# Side-chain requirements of an antibody interface with a BrnT family toxin

The site considered here, on a bacterial toxin of the BrnT family, poses a problem of mixed chemistry. Aromatic side chains on a set of strands lie between an acidic loop and an arginine-bearing turn, so a binder must cover hydrophobic surface while accommodating charges of both signs. The binder is an antibody Fv, edited by a script. All structures and outcomes come from a structure prediction model, and real binding may differ.

Target sequence: MRVGRKQAPGTLRLRGLDFALVNAIDWDTATYRRRERGGEVRYVSLAMLGDRLHHVVWTPRGRNTRIISMRKANDREIARYEQEQT

Starting design: VH: EVQLVESGGGLVQPGGSLRLSCATSGFTFSDYSMSWVRQPPGKALEWLGFIRRELSKYTTEYSASVKGRFSISRDNSQSILYLQMNTLRAEDSATYYCARNPLPPFAFAYWGQGTSVTVSS VL: DIVMTQSPSSLAVSAGEKVTMSCKSSQSFSSSRNVDDALAWYQQKPGQSPKLLIYWASTRDSGVPDRFTGSGSGTDFTLTINGVQAEDLAVYYCKQGYPTPTFGGGTKLELK

Predicted complex (target, then binder):
């Protein structure tokens, strides 16, 4: 898989790249938290992309999903993810 | 435009079998998990099960009410979702809907029009 | 198993009135995979398929009028219609849970 292999922090994605990235994320085993910031609803997930856990900030956009930011999860996030899988 | 069209409903005797189809178009079928939901006349919606997308290796889950009697499959080359219903009972009489699971997979925004199944002597 | 209980089972109101209906789960969702905000509301008009109104407890689906408001958390959720209109005649269902979601029994809205 070439698209989204090494996404730089803070990189915003064009609509087509968001679509491919959303499809590559394992939402079935992800965690989910709702956040509101300045009247905007956002969601934070710890989710696998390939063999690496990522911290994904996203929001629904119509019937689609918009990735706001994405980075590799840190050690504390990985530990929390593993606890929440039980 | 996302479209889901159920077919294959009809009248069947108790103990019989029936296979429902959900023809899909307007999206890459293998990218999405797909659900079956039914509604007996005048009653609430009941989720029956789903089959997961390609990324999740097409695994299935079923409600307790149909597990062992119903099976869900998909033909990704034709973009068709199936529901095989065996050992049908009168209480299986309902309108059957297919729905596309979103990513993330929590709410059904796309539904078919439904197909009616009547289980009666 | 989680049971979703909706109340009232039916109600009748005049156009322009405020309507509030309840959805309660028998258990709190404790896992972040099945977040407590993963509750959806659907509208079903006679002879039609269900239509998504609200997801994640309070987020309106695209094209849903501002008069529809979802709220609540934990085990108690509410759908409010501020200024009911004739086209709002329907049965309203809540749904919660993953991978095995459960629908509530529905609330039928009638206009006088």
């Amino acid at each position: 898989m070439r698209v989204g292999r090494k996404q730089a922090p803070g990189t915003l994605r064009l609509r087509g790249l968001d679509f491919a990235l959303v499809n590559a994320i394992d939402w079935d085993t992800a965690t989910y938290r709702r956040r509101e910031r300045g009247g905007e609803v956002r969601y934070v997930s710890l989710a696998m992309l390939g063999d690496r856990l990522h911290h994904v900030v996203w929001t629904p956009r119509g019937r689609n999903t918009r990735i706001i930011s994405m980075r590799k999860a840190n050690d504390r996030e990985i530990a929390r993810y593993e606890q929440e899988q039980t | 435009e996302v479209q889901l069209v159920e077919s294959g409903g009809g009248l069947v005797q108790p103990g019989g079998s029936l296979r429902l189809s959900c023809a899909t178009s307007g999206f890459t079928f293998s990218d999405y998990s797909m659900s079956w939901v039914r509604q007996p006349p005048g009653k609430a919606l009941e989720w029956l099960g789903f089959i997961r997308r390609e990324l999740s290796k097409y695994t299935t889950e079923y409600s307790a009410s149909v597990k062992g009697r119903f099976s869900i499959s998909r033909d990704n080359s034709q973009s068709i979702l199936y529901l095989q219903m065996n050992t049908l009972r009168a209480e299986d009489s309902a309108t059957y809907y297919c729905a596309r699971n979103p990513l993330p997979p929590f709410a059904f925004a796309y539904w078919g029009q439904g197909t009616s199944v009547t289980v009666s002597s | 198993d989680i049971v979703m209980t909706q109340s009232p089972s039916s109600l009748a109101v005049s156009a322009g009135e405020k309507v509030t209906m309840s959805c309660k789960s028998s258990q709190s969702f404790s896992s972040s995979r099945n977040v407590d905000d993963a509750l959806a509301w659907y509208q079903q008009k006679p002879g039609q398929s269900p239509k998504l109104l609200i997801y994640w407890a309070s987020t309106r689906d695209s094209g849903v009028p501002d008069r529809f408001t979802g709220s609540g958390s934990g085990t108690d959720f509410t759908l409010t219609i501020n200024g009911v209109q004739a086209e709002d005649l329907a049965v309203y269902y809540c749904k919660q849970g993953y991978p095995t979601p459960t629908f509530g029994g529905g609330t039928k809205l009638e206009l006088k």

Numbering is sequential along each chain rather than by an antibody scheme. Binder residues carry the prefix VH or VL, and unprefixed residues belong to the target. Each mutant is made from, and compared with, the best design so far, termed the parent sequence.

Initially, CDR-H2 faces the acidic loop around Asp26 and Asp28, while CDR-H3 reaches from Val22 across Trp27, Tyr32 and Trp58 to Arg63. CDR-L1 runs beside the strand carrying Tyr32, and CDR-L2 lies near Tyr43 and the Arg63 turn.

## The aromatic surface and the acidic loop

The first mutant combines VH L103V in CDR-H3 with VL S32T in CDR-L1 and is a poorer predicted binder. VH Leu103 rests against Val22, Asn23 and Trp27, with a backbone hydrogen bond to Thr65; the shorter valine retains only Val22 and Trp27. VL Ser32 touches Thr31 and Glu84 and pairs with the Tyr32 backbone, whereas threonine merely grazes Tyr32. Either loss could be responsible.

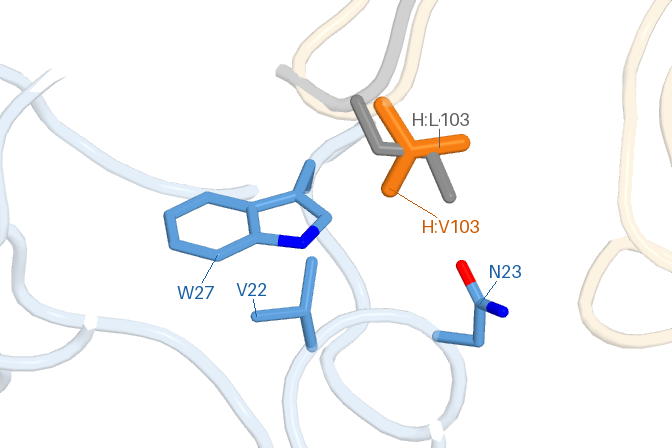
VH L103V beside Val22, Asn23 and Trp27, with the old side chain in gray, the new one in orange and target residues in blue. Here and below, any dashes link polar atoms that lie close in one sampled model; only those that persist from model to model count as bonds in the text.

VH F106P in CDR-H3, together with VL S32G, is inferior by the score. Proline offers no lasting contact in place of the phenylalanine ring against Tyr32, and VH Pro104 also leaves that tyrosine. Glycine gives up Thr31 and Glu84 but preserves the backbone pairing. Reduced cover of Tyr32 is a plausible cause.

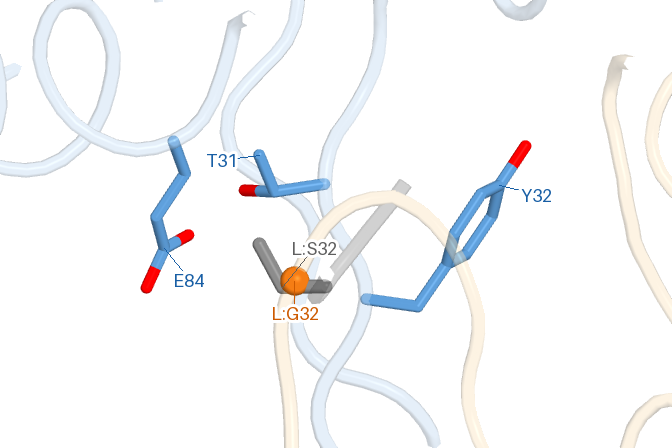
VL S32G with Thr31, Tyr32 and Glu84.

VH R53S, alone in CDR-H2, gives a poorer predicted binder. The arginine hydrogen-bonds to the backbone at Asn23 and Ile25, while serine makes no stable contact. A long side chain with several hydrogen-bond donors appears necessary to reach these carbonyls.

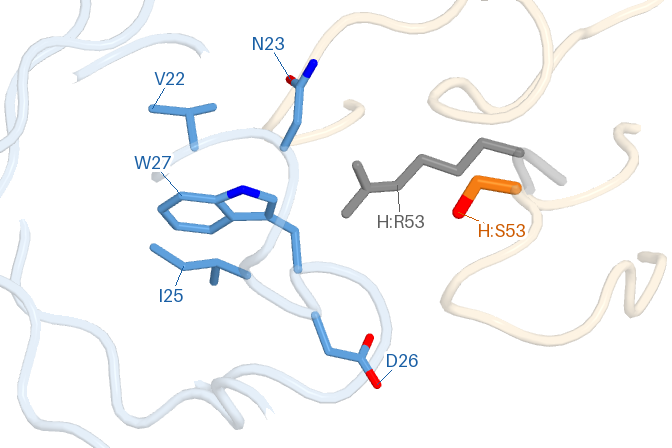
VH R53S near Asn23, Ile25 and Asp26.

With VH L55F in CDR-H2 and VH L103E, the mutant is far inferior by the score. Phenylalanine keeps the leucine's contact with Asp26 and adds Gly50. Glutamate retains only Trp27, losing Val22, Asn23 and the Thr65 bond, and VH Ser56 releases Asp28. A carboxylate is probably costly on this largely nonpolar patch, although the edits are not separated.

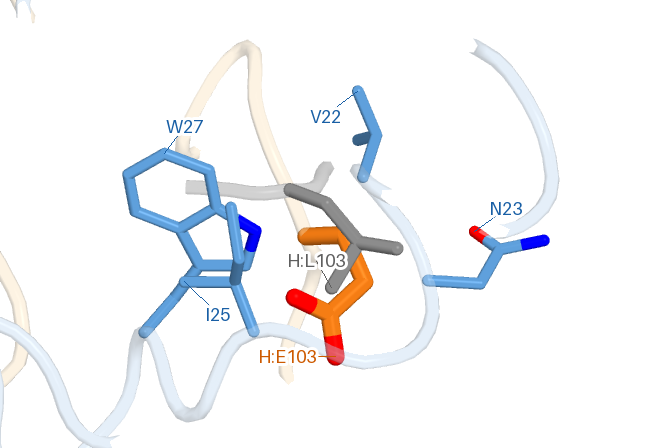
VH L103E with Val22, Asn23 and Trp27.

VL S32G on its own yields a better predicted binder and becomes the parent sequence. The backbone bond to Tyr32 survives removal of the side chain, while VH Arg52 settles against Asp28 and the framework residue VL Tyr55 against Gly62. Glycine's flexibility may ease the fit of the loop. The result also implicates VH F106P in the earlier paired mutant.

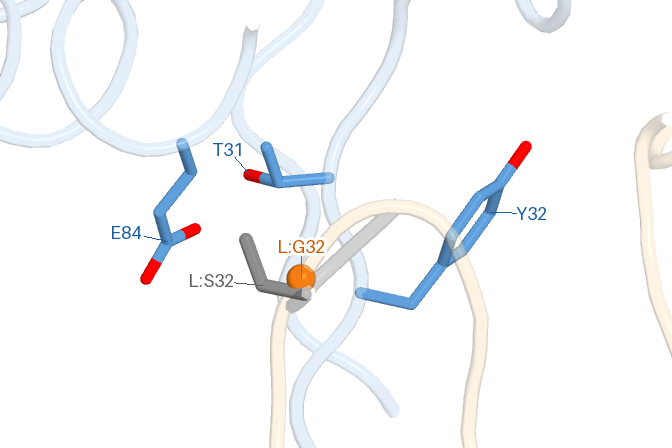
VL S32G beside Thr31, Tyr32 and Glu84.

Combining VH L103K with VH A109V, both in CDR-H3, produces a poorer predicted binder. Lysine hydrogen-bonds to Asn23 but abandons Val22, Trp27 and Thr65, and valine loses the alanine's contact with Arg63. The antibody shifts on the target, perhaps because the loop is loosened at two points.

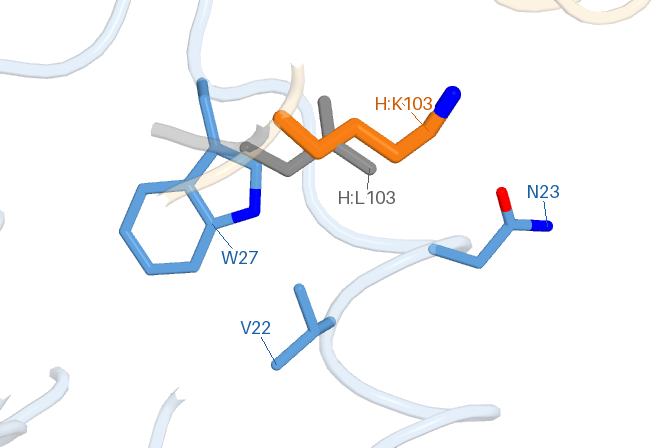
VH L103K near Val22, Asn23 and Trp27.

VH L103V returns with VL S30L in CDR-L1, and this mutant is a much poorer predicted binder. Valine now touches only Trp27, and VH Asp31 loses its hold on Asn23. At VL position 30, leucine skims Tyr32, Arg33 and Arg34 just as serine does. The contact changes point toward the valine, without proving it responsible.

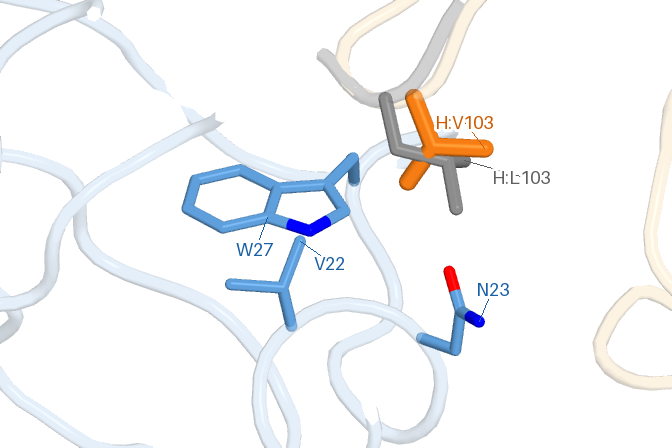
VH L103V against Val22, Asn23 and Trp27.

## The Tyr32 strand and its neighbours

VL S31Y, a single edit in CDR-L1, is inferior by the score. Serine lies against Arg33; tyrosine keeps that contact, hydrogen-bonds to Thr31 and extends to Arg80 and Glu84. The contacts do not explain the outcome, and a larger footprint evidently need not improve the prediction.

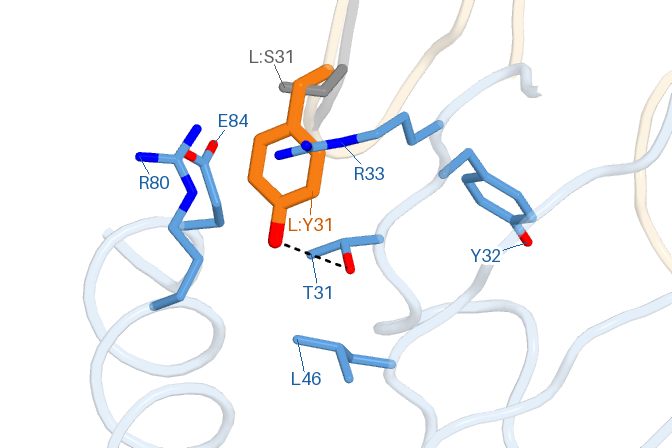
VL S31Y among Thr31, Arg33, Arg80 and Glu84.

The mutant carrying VH F106L and VL S31T is a poorer predicted binder. Threonine meets Arg33 as serine does, but leucine turns from Tyr32 toward Trp58 and Pro60. VH Pro104 also loses Tyr32, and VH Leu103 loses Val22 and Asn23, suggesting that the phenylalanine helps to position the rest of CDR-H3.

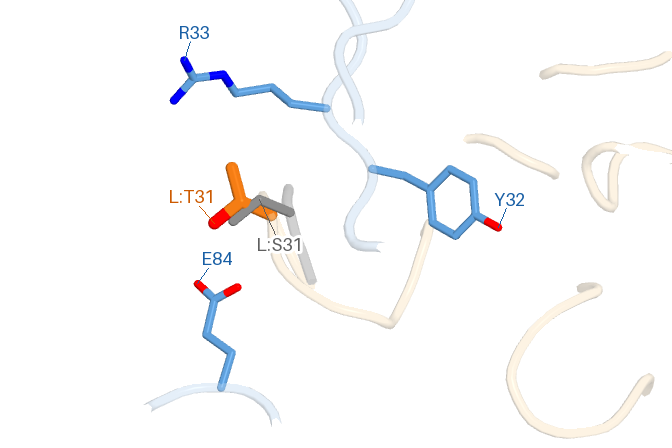
VL S31T with Tyr32, Arg33 and Glu84.

VH F106S with VL G32Y is inferior by the score. Serine makes no persistent contact, and VH Pro105 replaces VH Pro104 against Tyr32. The new tyrosine engages Glu84 but forfeits the glycine's backbone pairing. Both edits thus remove an interaction with Tyr32, and either may matter.

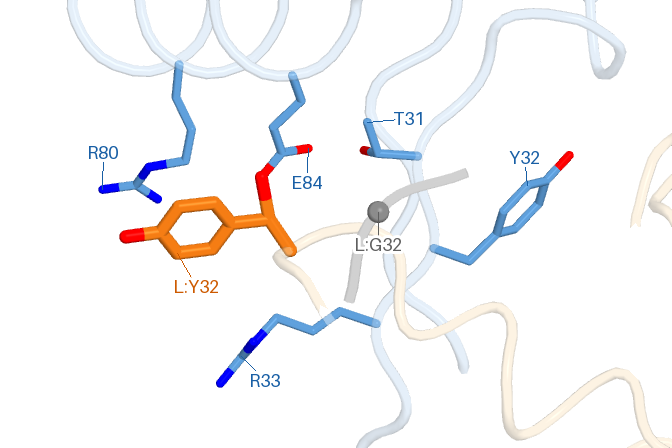
VL G32Y near Thr31, Tyr32 and Glu84.

## The acidic loop and the Arg63 turn

The charge reversal VH R53E gives a much poorer predicted binder. The bonds to the Asn23 and Ile25 backbone vanish, and the carboxylate sits close to Asp28. VH Leu55 and VH Ser56 lose Asp26 and Asp28, respectively. Electrostatic repulsion would explain why glutamate costs more than serine did.

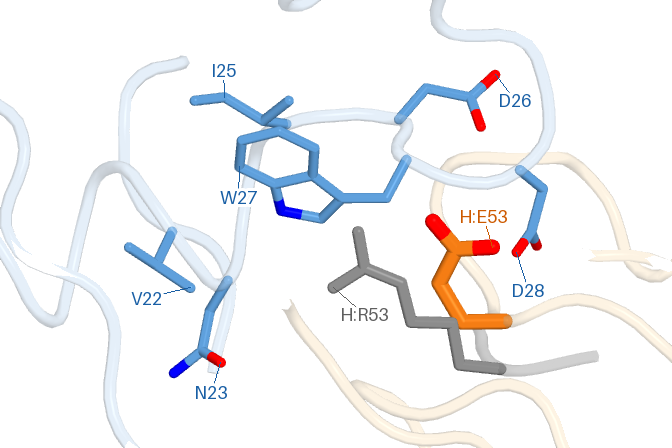
VH R53E beside Asn23, Ile25, Asp26 and Asp28.

Pairing VH Y110F in CDR-H3 with VL G32N leaves the mutant inferior by the score. Phenylalanine lies against Arg63 as tyrosine does. Asparagine exchanges the Tyr32 backbone pairing for a bond to the Glu84 backbone, and VL Asp37 loses Tyr43. As with tyrosine at this position, reaching Glu84 may draw CDR-L1 off the strand, though neither edit is tested alone.

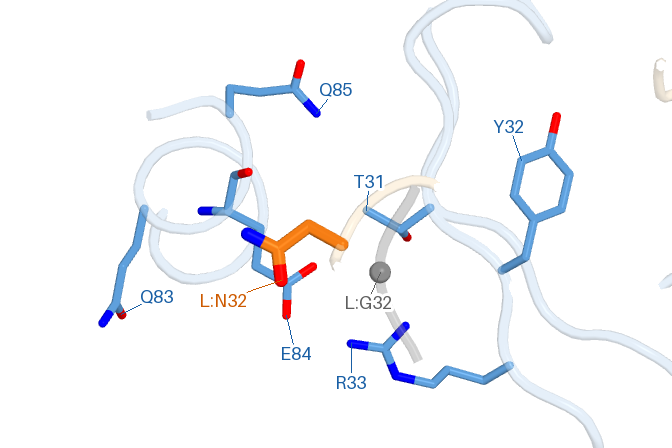
VL G32N with Tyr32, Glu84 and Gln85.

VH L103P and VH P105L together make a poorer predicted binder. Proline at 103 keeps only Trp27 and loses the Thr65 bond, consistent with its lack of a backbone NH. VH Pro105 only brushes Trp27, Asp28 and Tyr32, and the leucine replacing it points toward Arg63, suggesting a rearranged loop.

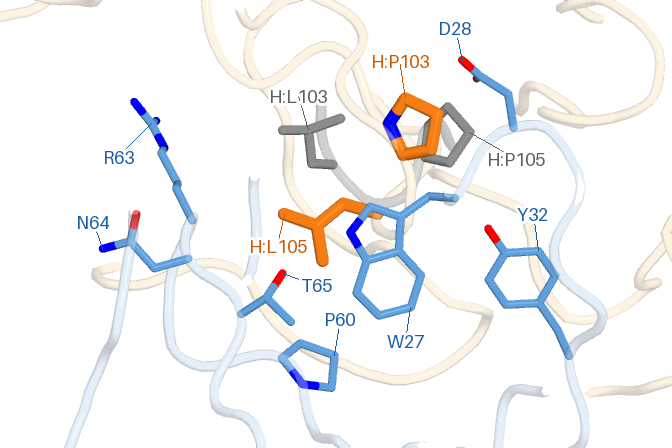
VH L103P and VH P105L with Trp27, Tyr32, Arg63 and Thr65.

In isolation, VH P105L is also inferior by the score. Leucine finds no stable partner, while VL Arg33, VL Asp37 and VL Tyr55 lose interactions with Thr29, Tyr43 and Gly62, respectively. Since the proline hardly touches the target, its value probably lies in constraining the shape of CDR-H3.

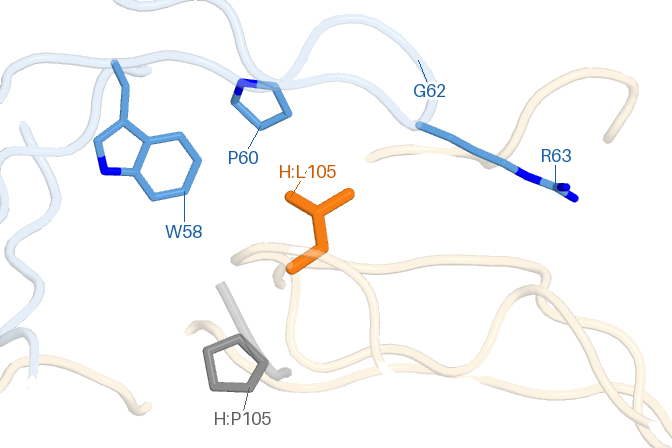
VH P105L near Trp58, Pro60 and Arg63, with the old binder superimposed on the new pose.

A much poorer predicted binder results from VH P105F with VL W56F in CDR-L2. The VH phenylalanine reaches Arg63 and Asn64, while VH Asp31 detaches from Asn23. VL Trp56 spans Tyr43, Trp58 and Pro60, and its smaller replacement misses Tyr43. Altered loop shape and reduced aromatic cover may both contribute.

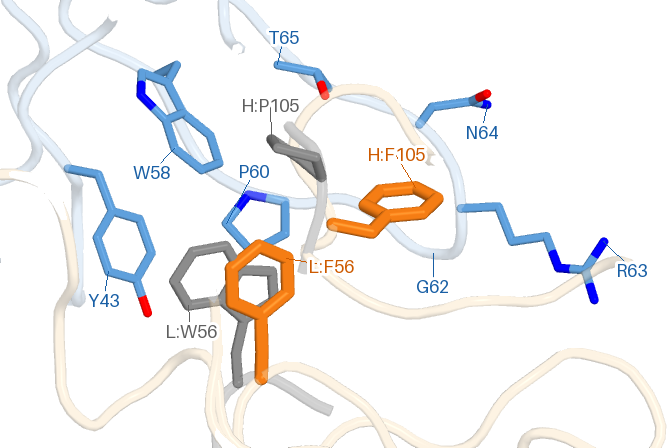
VL W56F and VH P105F with Tyr43, Trp58, Pro60, Arg63 and Asn64.

## The margins of the site

VL V35Q in CDR-L1 and VL D61S in CDR-L2 give a mutant that is superior by the score, and both edits enter the parent sequence. Glutamine contacts Tyr32 as valine does, and serine replaces a salt bridge to Arg63 with a hydrogen bond. Nearby, VL Tyr55 bonds to the Asn64 backbone, VL Trp56 gains Tyr32 and VL Thr59 gains Pro60. Closer seating of CDR-L2 may outweigh the lost ion pair, but the credit cannot be divided.

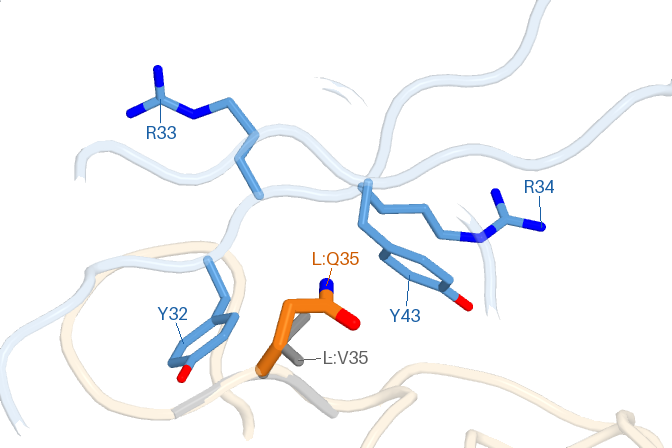
VL V35Q beside Tyr32, Arg33, Arg34 and Tyr43.

The mutant with VH P102Q in CDR-H3 and VL D36A in CDR-L1 is a better predicted binder and becomes the parent sequence. Neither original residue has a lasting target contact. Glutamine now hydrogen-bonds to the Arg63 backbone, while alanine pairs with the Tyr32 backbone and nestles against Tyr32, Arg33 and Tyr43. VL Gly32 relinquishes its own pairing, and VL Arg33 gains Ala30 and Thr31. A small, uncharged residue seems to let CDR-L1 lie differently along the strand, although either edit could supply the gain.

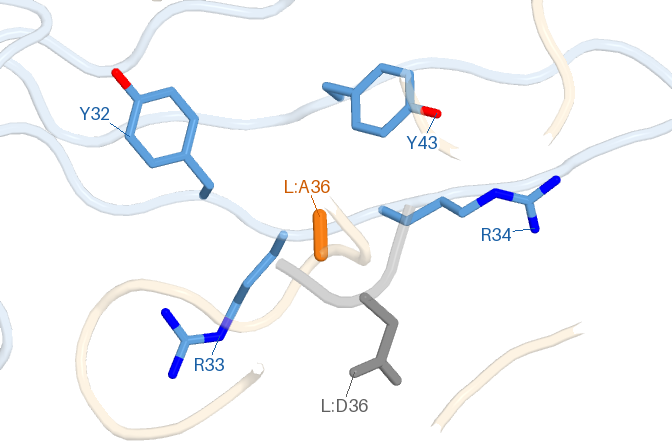
VL D36A with Tyr32, Arg33 and Tyr43.

VH L55M is about level with the parent sequence by the score and is not retained. Methionine extends the leucine's Asp26 contact to Ala24 and Ile25, while VH Arg52 loses its packing against Asp28. These changes may offset one another.

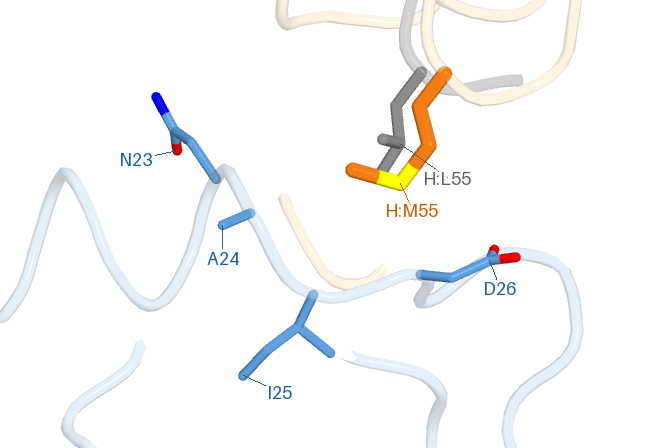
VH L55M along Ala24, Ile25 and Asp26.

## The interface as a whole

The best design carries VH P102Q and VL S32G, V35Q, D36A and D61S. It is a far better predicted binder than the starting design, and its interface is modelled with confidence.

Final design: VH: EVQLVESGGGLVQPGGSLRLSCATSGFTFSDYSMSWVRQPPGKALEWLGFIRRELSKYTTEYSASVKGRFSISRDNSQSILYLQMNTLRAEDSATYYCARNQLPPFAFAYWGQGTSVTVSS VL: DIVMTQSPSSLAVSAGEKVTMSCKSSQSFSSGRNQADALAWYQQKPGQSPKLLIYWASTRSSGVPDRFTGSGSGTDFTLTINGVQAEDLAVYYCKQGYPTPTFGGGTKLELK

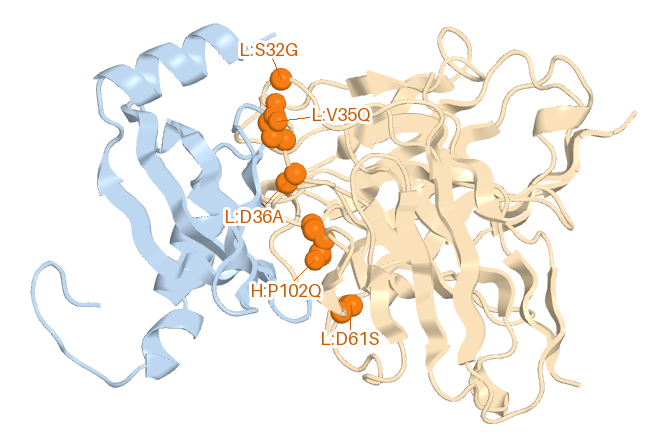
The final complex, with the target in pale blue, the binder in pale orange and side chains that differ from the start as orange spheres.

At the centre of this site, the predictions favor hydrophobic cover: leucine at VH 103 over Val22 and Trp27, proline at VH 104 among the aromatic rings, phenylalanine at VH 106 against Tyr32, and tryptophan at VL 56 across Tyr43, Trp58 and Pro60. Proline is preferred at VH 105, probably for loop shape. Every replacement at VH 103 or 106 occurs in a poorer predicted binder, though always alongside another edit.

At the acidic loop, they favor positive charge and hydrogen-bond donors, with VH Arg53 reaching the backbone and VH Arg52 and VH Ser56 engaging Asp28. VH 55 accepts leucine or methionine. Along the Tyr32 strand, the preference is for backbone pairing by VL 33, 35 and 36, with small residues at VL 31, 32 and 36. Around Arg63, neutral polar residues such as VH Gln102 suit the model, and the salt bridge from VL 61 appears dispensable.

The predictions argue against an acidic side chain near Asp28, shortened or charged residues on the hydrophobic centre, and larger CDR-L1 side chains that add contacts toward Glu84.